The surface covered here belongs to a GNAT family N-acetyltransferase, and it spans several beta strands along with neighboring helices and loops. The design is a 66-residue minibinder. No experimental measurements are involved, so every structure and binding effect is a computational prediction.

Target sequence (possibly one domain of the protein): MTLDAPLPLKEQHRFSDFDCGETSLNEWLNKRAKSNQISGASRTYVVCDNGKVVAFYSLASGGVTSLSCSGNIKRNMPNPIPVVFLARLAVANSHKRRGIGRALVRDAVIRVVAAAETIGIRAFVIHAIDSHAKEFYQSLGFESSPLDPLMLMATLTSLRLNLVEKI

Starting binder: MKILDKAKYKNTLIVLSEDEYGDYWIDFYYFKNKKYEFKVPFFQSDEKDWKKRGKNIAKRLEKMLQ

Predicted starting complex, target first:
Amino acid sequence: MTLDAPLPLKEQHRFSDFDCGETSLNEWLNKRAKSNQISGASRTYVVCDNGKVVAFYSLASGGVTSLSCSGNIKRNMPNPIPVVFLARLAVANSHKRRGIGRALVRDAVIRVVAAAETIGIRAFVIHAIDSHAKEFYQSLGFESSPLDPLMLMATLTSLRLNLVEKI
Amino acid sequence: MKILDKAKYKNTLIVLSEDEYGDYWIDFYYFKNKKYEFKVPFFQSDEKDWKKRGKNIAKRLEKMLQ
């Protein structure tokens, strides 16, 4: 089975029966994703299998305070630090444990790095759900917040260096 | 922004809010000598376990500032 790279959420995408095992994420996709896509409140990207959404992530812009950052991230930056959050990431129960979640994170990193060429984004922020996710993000150059060890952050400089080294 | 609930840890007020986009925030208002000093906002994708997460963060914040 081969899945295409994530695409921006569009009207024709089908997701009414999407179930990742988390009610809040299922409901957000069904009730909020389209309107937020139109308004620009967030940007949702989807992976489809036979026209049905089987995974998604969303990006939202915001700021974090320097107190929530490690020294390397906050040095020589404004406060609040302008960031992008990986606000949501979900994989349908039917498609779990196929590496889709990690592929979504890689896609998001590439997309955020590209966006930072145009607008002022200093860091990418992800919340890790467990130690395996944390280890994966750390391999991409993310560092834990001193305030929350599962809040991972990476500067765009660090992310660019990691992408170049992997090519 | 709609305030949903509050909690407290030592000198830190912990406030759960929902914004107009359906995103959740845990805001940490720090007080010193009963005077407001600053706020630390934290994004959260839902409201689950916000109080436990919030108190753990507040504990680390208080330790960092002592």

At the outset, the binder's fourth strand lies against target Thr65, Leu67, Phe85 and Ala87, and its helix covers the target loop from Pro146 to Pro149. Each variant is made from the current lead, the best design so far, and compared with it.

Variant 1 is R60Y. Arg60, in the binder's helix, rests on target Leu147 and Pro149 and hydrogen bonds to the Leu147 backbone. Computed binding goes down, and the change is dropped. The model cannot place this variant reliably, so any explanation is tentative, but a rigid ring may follow this loop less well than a long, flexible arginine.

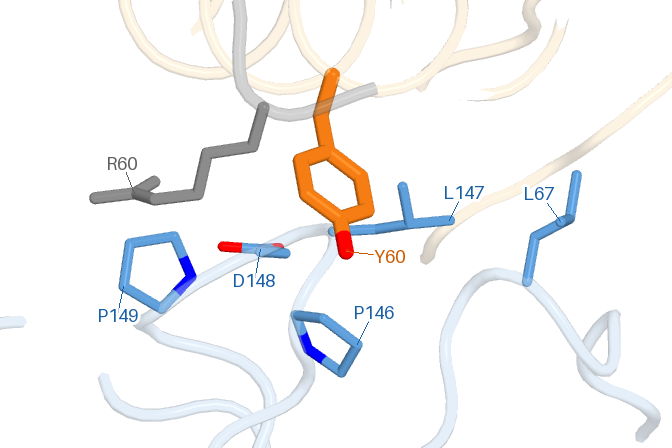
R60Y beside target Leu67 and Pro146 through Pro149, with the old side chain in gray, the new one in orange and target residues in blue. Throughout, dashed lines are the polar contacts of just the one model drawn; the description keeps to bonds found in a majority of the models.

Variant 2, R53Y, replaces an arginine in the binder's helix that forms a salt bridge with target Asp148. Predicted binding is about the same, so Arg53 stays. The tyrosine hydrogen bonds to Asp148 and lies against both it and target His127, which may make up for the lost charge pair.

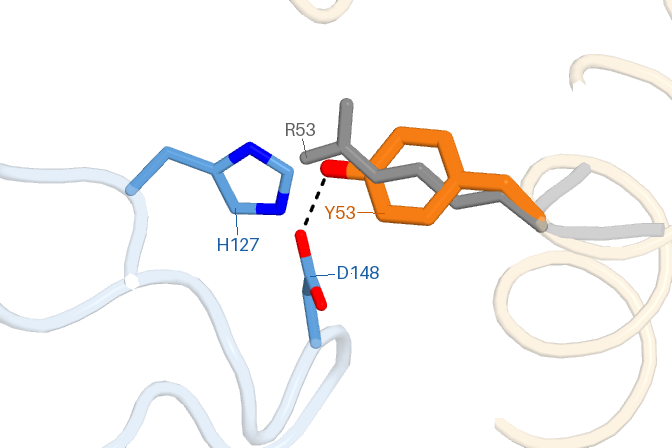
R53Y with target His127 and Asp148.

Variant 3 is K39L, on the binder's fourth strand, where the lysine only grazes target Thr65. It underperforms in silico and is set aside. No dependable binding arrangement emerges, and the lysine's faint contact does not explain the loss.

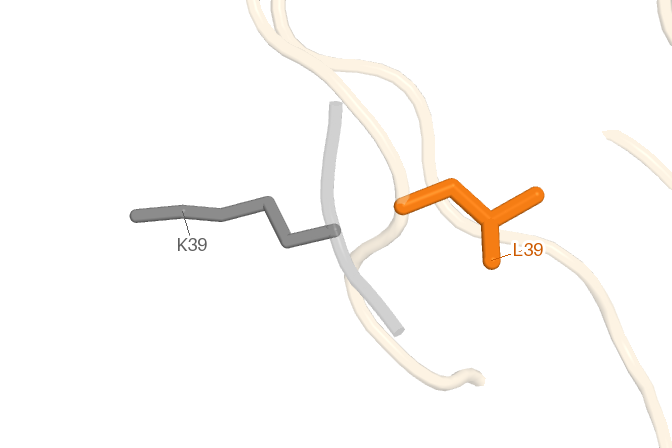
K39L, with no target residue near enough to draw.

Variant 4 makes the change F42V on the same strand. Binder Phe42 sits against target Ser68, Leu147 and Met151. The variant is predicted to bind more weakly, so the phenylalanine remains. Its placement is uncertain, though valine is plausibly too short to bridge those residues.

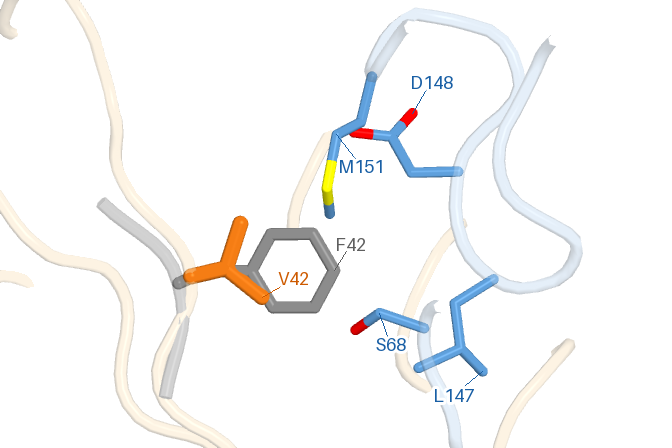
F42V with target Ser68, Leu147, Asp148 and Met151.

Variant 5, Q44N, shortens a binder loop residue that has no consistent contact with the target. Computed binding goes up, making this the current lead. Asn44 only brushes target Ser24, but the whole binder shifts. Its Phe38 moves from target Leu67 to Thr65 and Leu147, and its Pro41 meets target Phe85, while Val40 and Phe42 give up some packing. The gain probably reflects this new seating more than the asparagine's own contact.

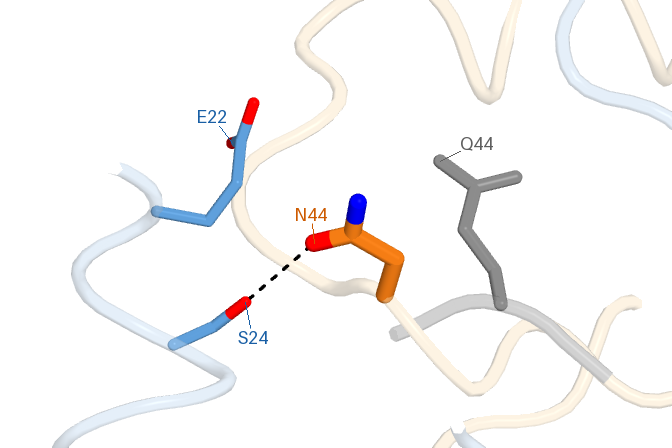
Q44N near target Glu22 and Ser24, with the old binder laid onto the new pose.

Variant 6 is D49Y, in the binder's helix, where the aspartate makes no lasting contact with the target. The change is predicted to destabilize the complex and is not kept. Without a trustworthy model of the bound state, the cause is unclear.

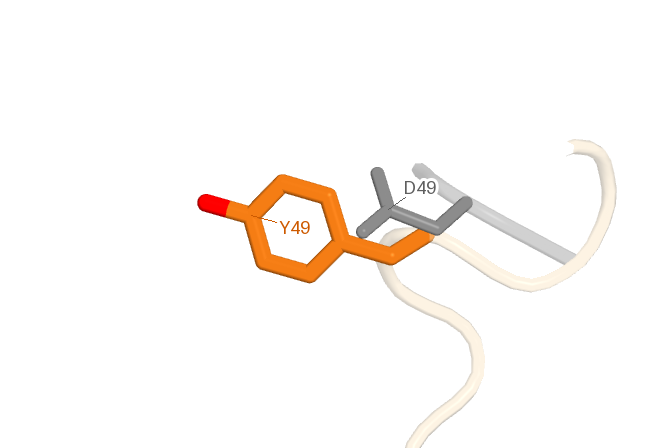
D49Y, with no target residue close enough to show.

Variant 7 tries R60Y on the current lead, where binder Arg60 still lies on target Leu147 and Pro149 but lacks the backbone hydrogen bond. Computed binding drops sharply, and Arg60 stays. Again the binder cannot be placed with confidence. Since tyrosine loses with or without that bond in the parent, the arginine's shape or charge may be what matters.

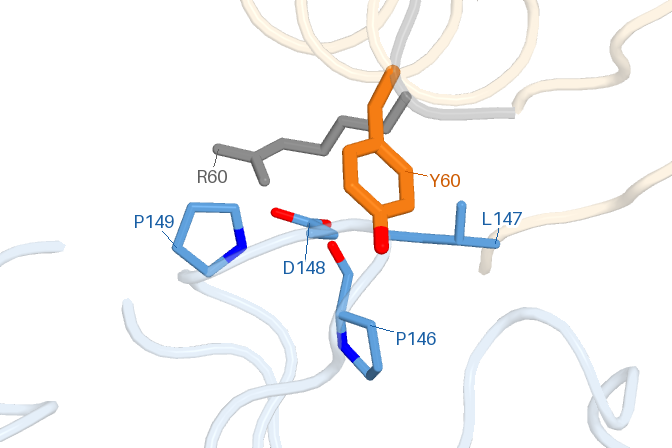
R60Y alongside target Pro146, Leu147, Asp148 and Pro149.

Variant 8 is D23N/S45F. Asp23, on the binder's third strand, forms a salt bridge with target Arg88, while Ser45, in a binder loop, just reaches target Ser24. The pair outperforms in silico and is carried forward. Asn23 holds Arg88 through a hydrogen bond, and Phe45 makes only glancing contact with Ser24. The backbone of binder Tyr21 now hydrogen bonds to target Trp28 and Asn36, and that of binder Gly22 to Arg88. A better seated loop could account for the gain, but neither change can be credited alone.

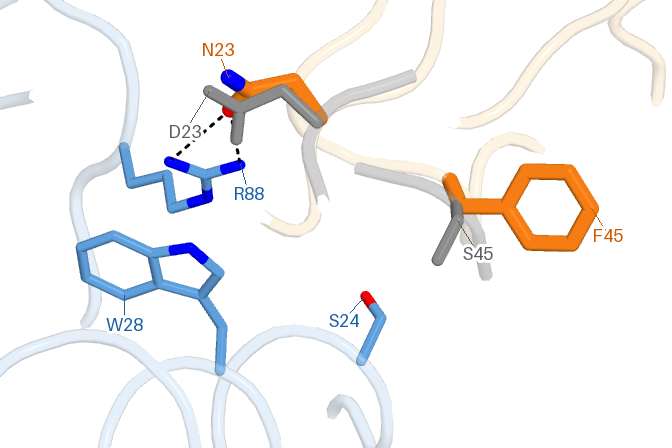
D23N/S45F with target Ser24, Trp28 and Arg88.

Variant 9 is F43E/D46K. Phe43, on the binder's fourth strand, nestles against target Phe85, Ala87 and Arg88, whereas Asp46, in the following loop, has no steady partner. Predicted binding is far weaker, and both changes are discarded. Glu43 touches only Arg88, Lys46 finds no partner, and binder Tyr21 loses its bond to target Trp28. Putting a charge on a largely hydrophobic patch is the likely problem, although Lys46 may contribute.

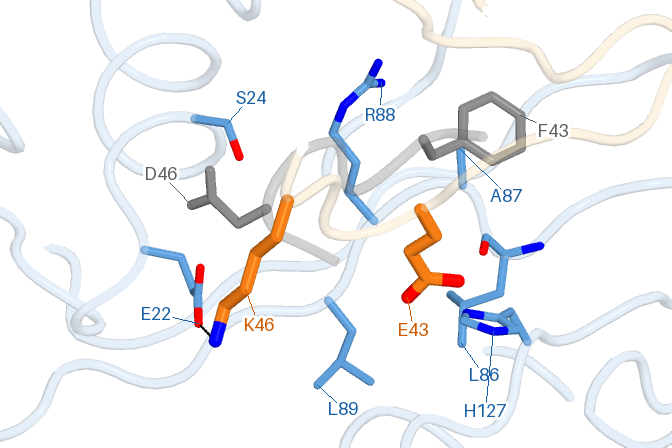
F43E/D46K with target Glu22, Ser24, Leu86 through Leu89 and His127.

Variant 10, W50L, alters a tryptophan in the binder's helix that does not regularly touch the target. It is predicted to bind more tightly and becomes the current lead. Leu50 stays off the target too, but the backbones of binder Pro41 and Phe43 gain hydrogen bonds to target His127 and Arg88, respectively. Binder Phe38 regains target Leu67, while binder Tyr36 and Arg53 each give up a contact. The effect looks indirect, perhaps because a smaller side chain lets the fourth strand settle better.

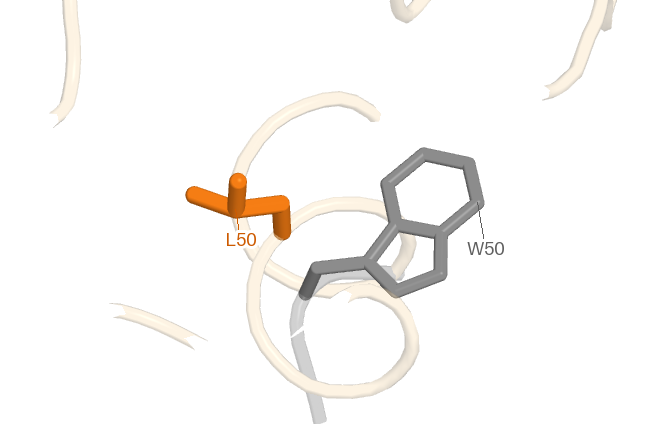
W50L, with no target residue within drawing range.

Variant 11 is Y36E/F43M, both on the binder's fourth strand. Tyr36 leans on target Leu67, and Phe43 covers target Ala60, Phe85, Ala87 and Arg88, with a backbone bond to the last. It underperforms badly in silico, and neither change is kept. Glu36 loses touch with the target and Met43 retains only Phe85, though binder Glu18 gains a salt bridge with target Arg32. Methionine may lack the broad face this patch favors, but the loss at position 36 could matter as well.

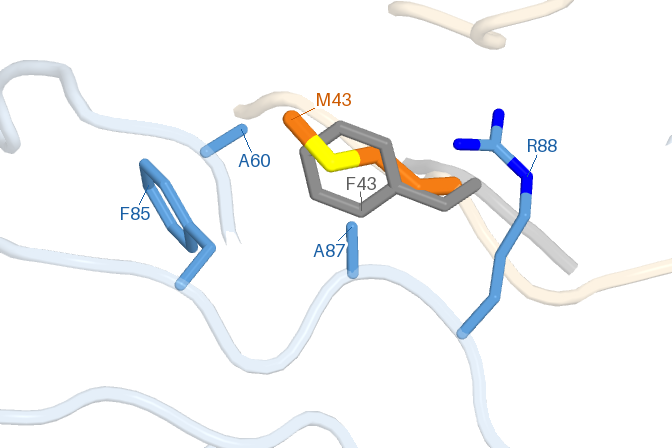
F43M with target Ala60, Phe85, Ala87 and Arg88.

Variant 12 is N23D/L61V. Binder Asn23 hydrogen bonds to target Arg88, and Leu61, in the binder's helix, presses on target Leu147. Computed binding falls, so the current lead stands. Asp23 restores the salt bridge, while Val61 hardly reaches Leu147. Thinner hydrophobic packing, a preference for the neutral amide, or both could be responsible.

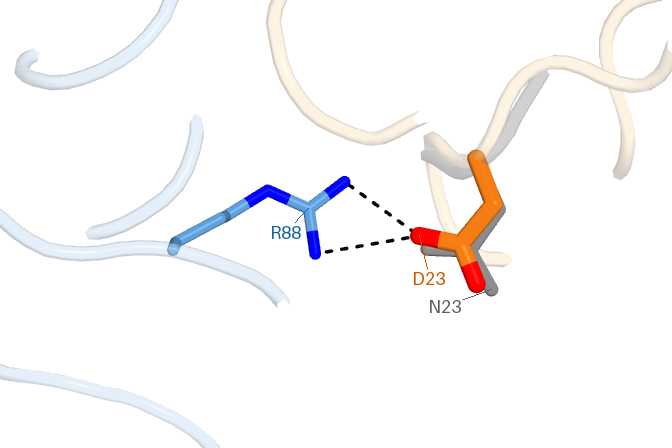
N23D with target Arg88.

Variant 13 returns to D49Y, with binder Asp49 still lacking a steady target contact. The change is predicted to stabilize the complex and is adopted. Tyr49 lies against target Ile129 and hydrogen bonds to its backbone, a good use of a ring tipped with a hydroxyl. Binder Arg53 gains a bond to the backbone of target Ala128 while losing packing on Asp148. Since variant 6, the lead has acquired D23N/S45F and W50L, which may have made room for the tyrosine or brought it within reach.

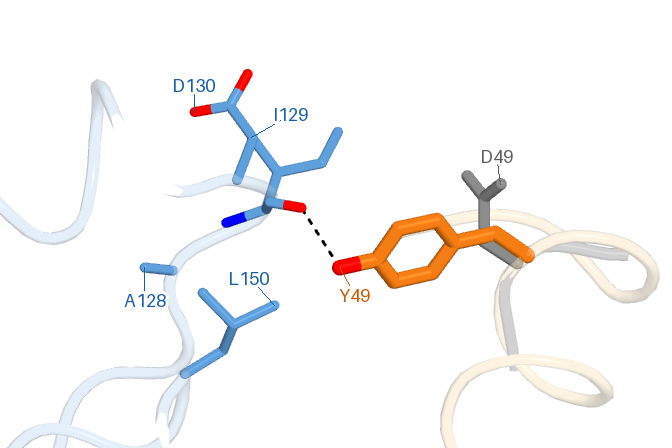
D49Y with target Ala128, Ile129, Asp130 and Leu150.

Variant 14 is F43V alone. Binder Phe43 still spans target Ala60, Phe85, Ala87 and Arg88. Computed binding goes down steeply, and the change is rejected. Val43 leaves the patch and merely skims target Leu25, and binder Tyr49 and Arg53 lose their bonds to the target backbone. This isolates position 43 and suggests that the large ring helps position the whole binder, something a small hydrophobic residue cannot do.

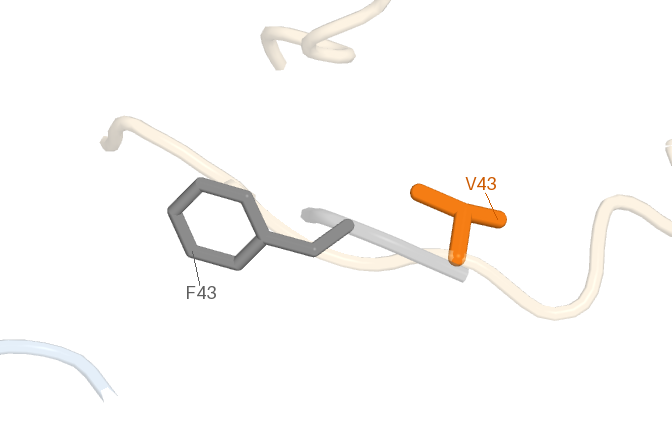
F43V, with the old binder laid onto the new pose and no target residue close enough to draw.

Variant 15, F38Y, adds a hydroxyl to a ring on the binder's fourth strand that contacts target Thr65, Leu67 and Leu147. It is predicted to bind more weakly, so Phe38 stays. Tyr38 keeps Thr65 and Leu147, trades Leu67 for target Val64, and hydrogen bonds to target Ser68. That bond may not repay the cost of taking the hydroxyl out of water.

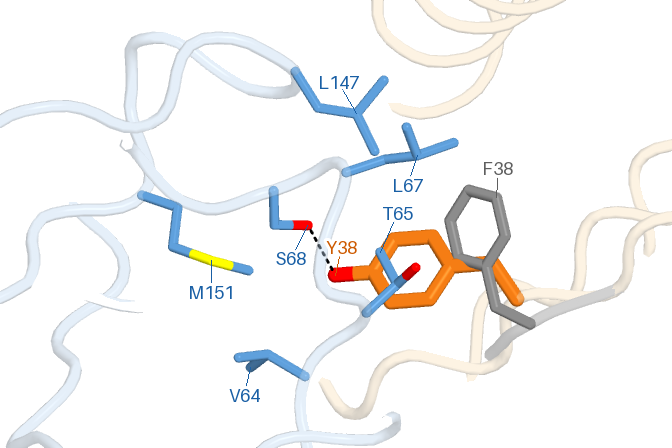
F38Y with target Val64, Thr65, Leu67, Ser68, Leu147 and Met151.

Variant 16 is Y24K/K32G, on the binder's third strand and in a loop, respectively. Neither original residue has a persistent target contact. The variant outperforms in silico and takes over as the current lead. Lys24 only brushes target Ser24, and Gly32 makes no steady contact. Binder Asn44, however, now hydrogen bonds to target Arg88 and the Ser24 backbone and rests on target Trp28. Binder Gly22 and Phe43 lose their backbone bonds to Arg88, and Phe38 leaves target Leu67. The engagement of Asn44 may explain the gain, but the two changes cannot be separated.

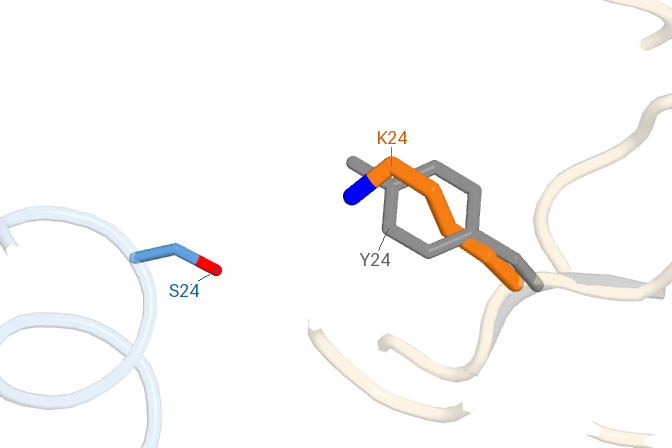
Y24K with target Ser24.

Variant 17 is F38Y/K39T. Binder Phe38 now sits on target Thr65 and Leu147, and its neighbor Lys39 has no regular partner. The pair is predicted to destabilize the complex and is dropped. Tyr38 adds packing on target Ser68, and Thr39 stays clear of the target. Binder Asn44 loses its newly gained contacts as the Gly22 and Phe43 backbone bonds return. The result fits the earlier loss with Tyr38, though Thr39 may share the blame.

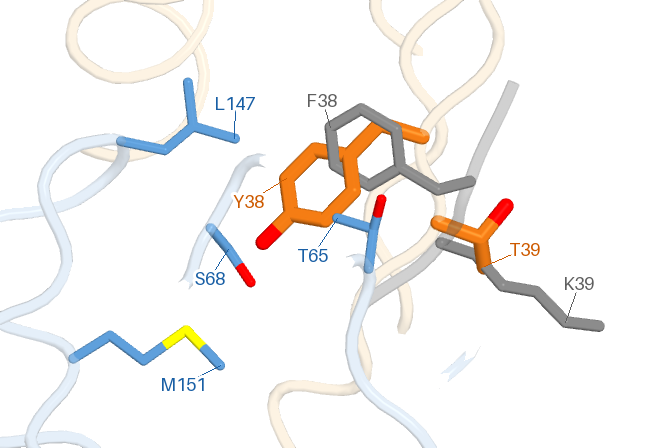
F38Y/K39T with target Thr65, Ser68, Leu147 and Met151.

The best design overall is variant 16, carrying D23N/Y24K/K32G/Q44N/S45F/D49Y/W50L. It is predicted to bind far more tightly than the starting binder, and its interface is modelled with confidence.

Final binder: MKILDKAKYKNTLIVLSEDEYGNKWIDFYYFGNKKYEFKVPFFNFDEKYLKKRGKNIAKRLEKMLQ

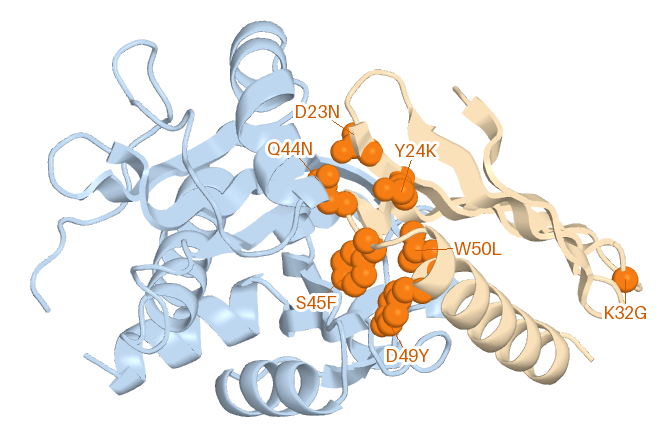
The final complex, with the target in pale blue, the binder in pale orange and the side chains that differ from the start as orange spheres.

The predictions favor an interface built around phenylalanine at binder position 43, covering target Ala60, Phe85, Ala87 and Arg88. Every variant that replaces it does far worse in silico. They also favor phenylalanine over valine at binder position 42 and over tyrosine at 38. Around target Leu147, the preferred design uses aliphatic packing from binder Ile57, Leu61 and Met64, with arginine rather than tyrosine at 60.

On the polar side, the predictions favor small amides at binder positions 23 and 44 facing target Arg88, though Asn23 is never tested alone, plus backbone hydrogen bonds from binder Tyr21 and Pro41. Binder Arg53 pairs with target Asp148, and tyrosine did about as well there in the starting design. Tyrosine at binder position 49 suits target Ile129, but helps only in the later background that includes Asn23, Phe45 and Leu50. The predictions argue against shrinking the hydrophobic anchors, placing a charge on the Phe85 patch, swapping binder Lys39 for leucine, or assuming that an extra hydrogen bond or salt bridge makes a better design.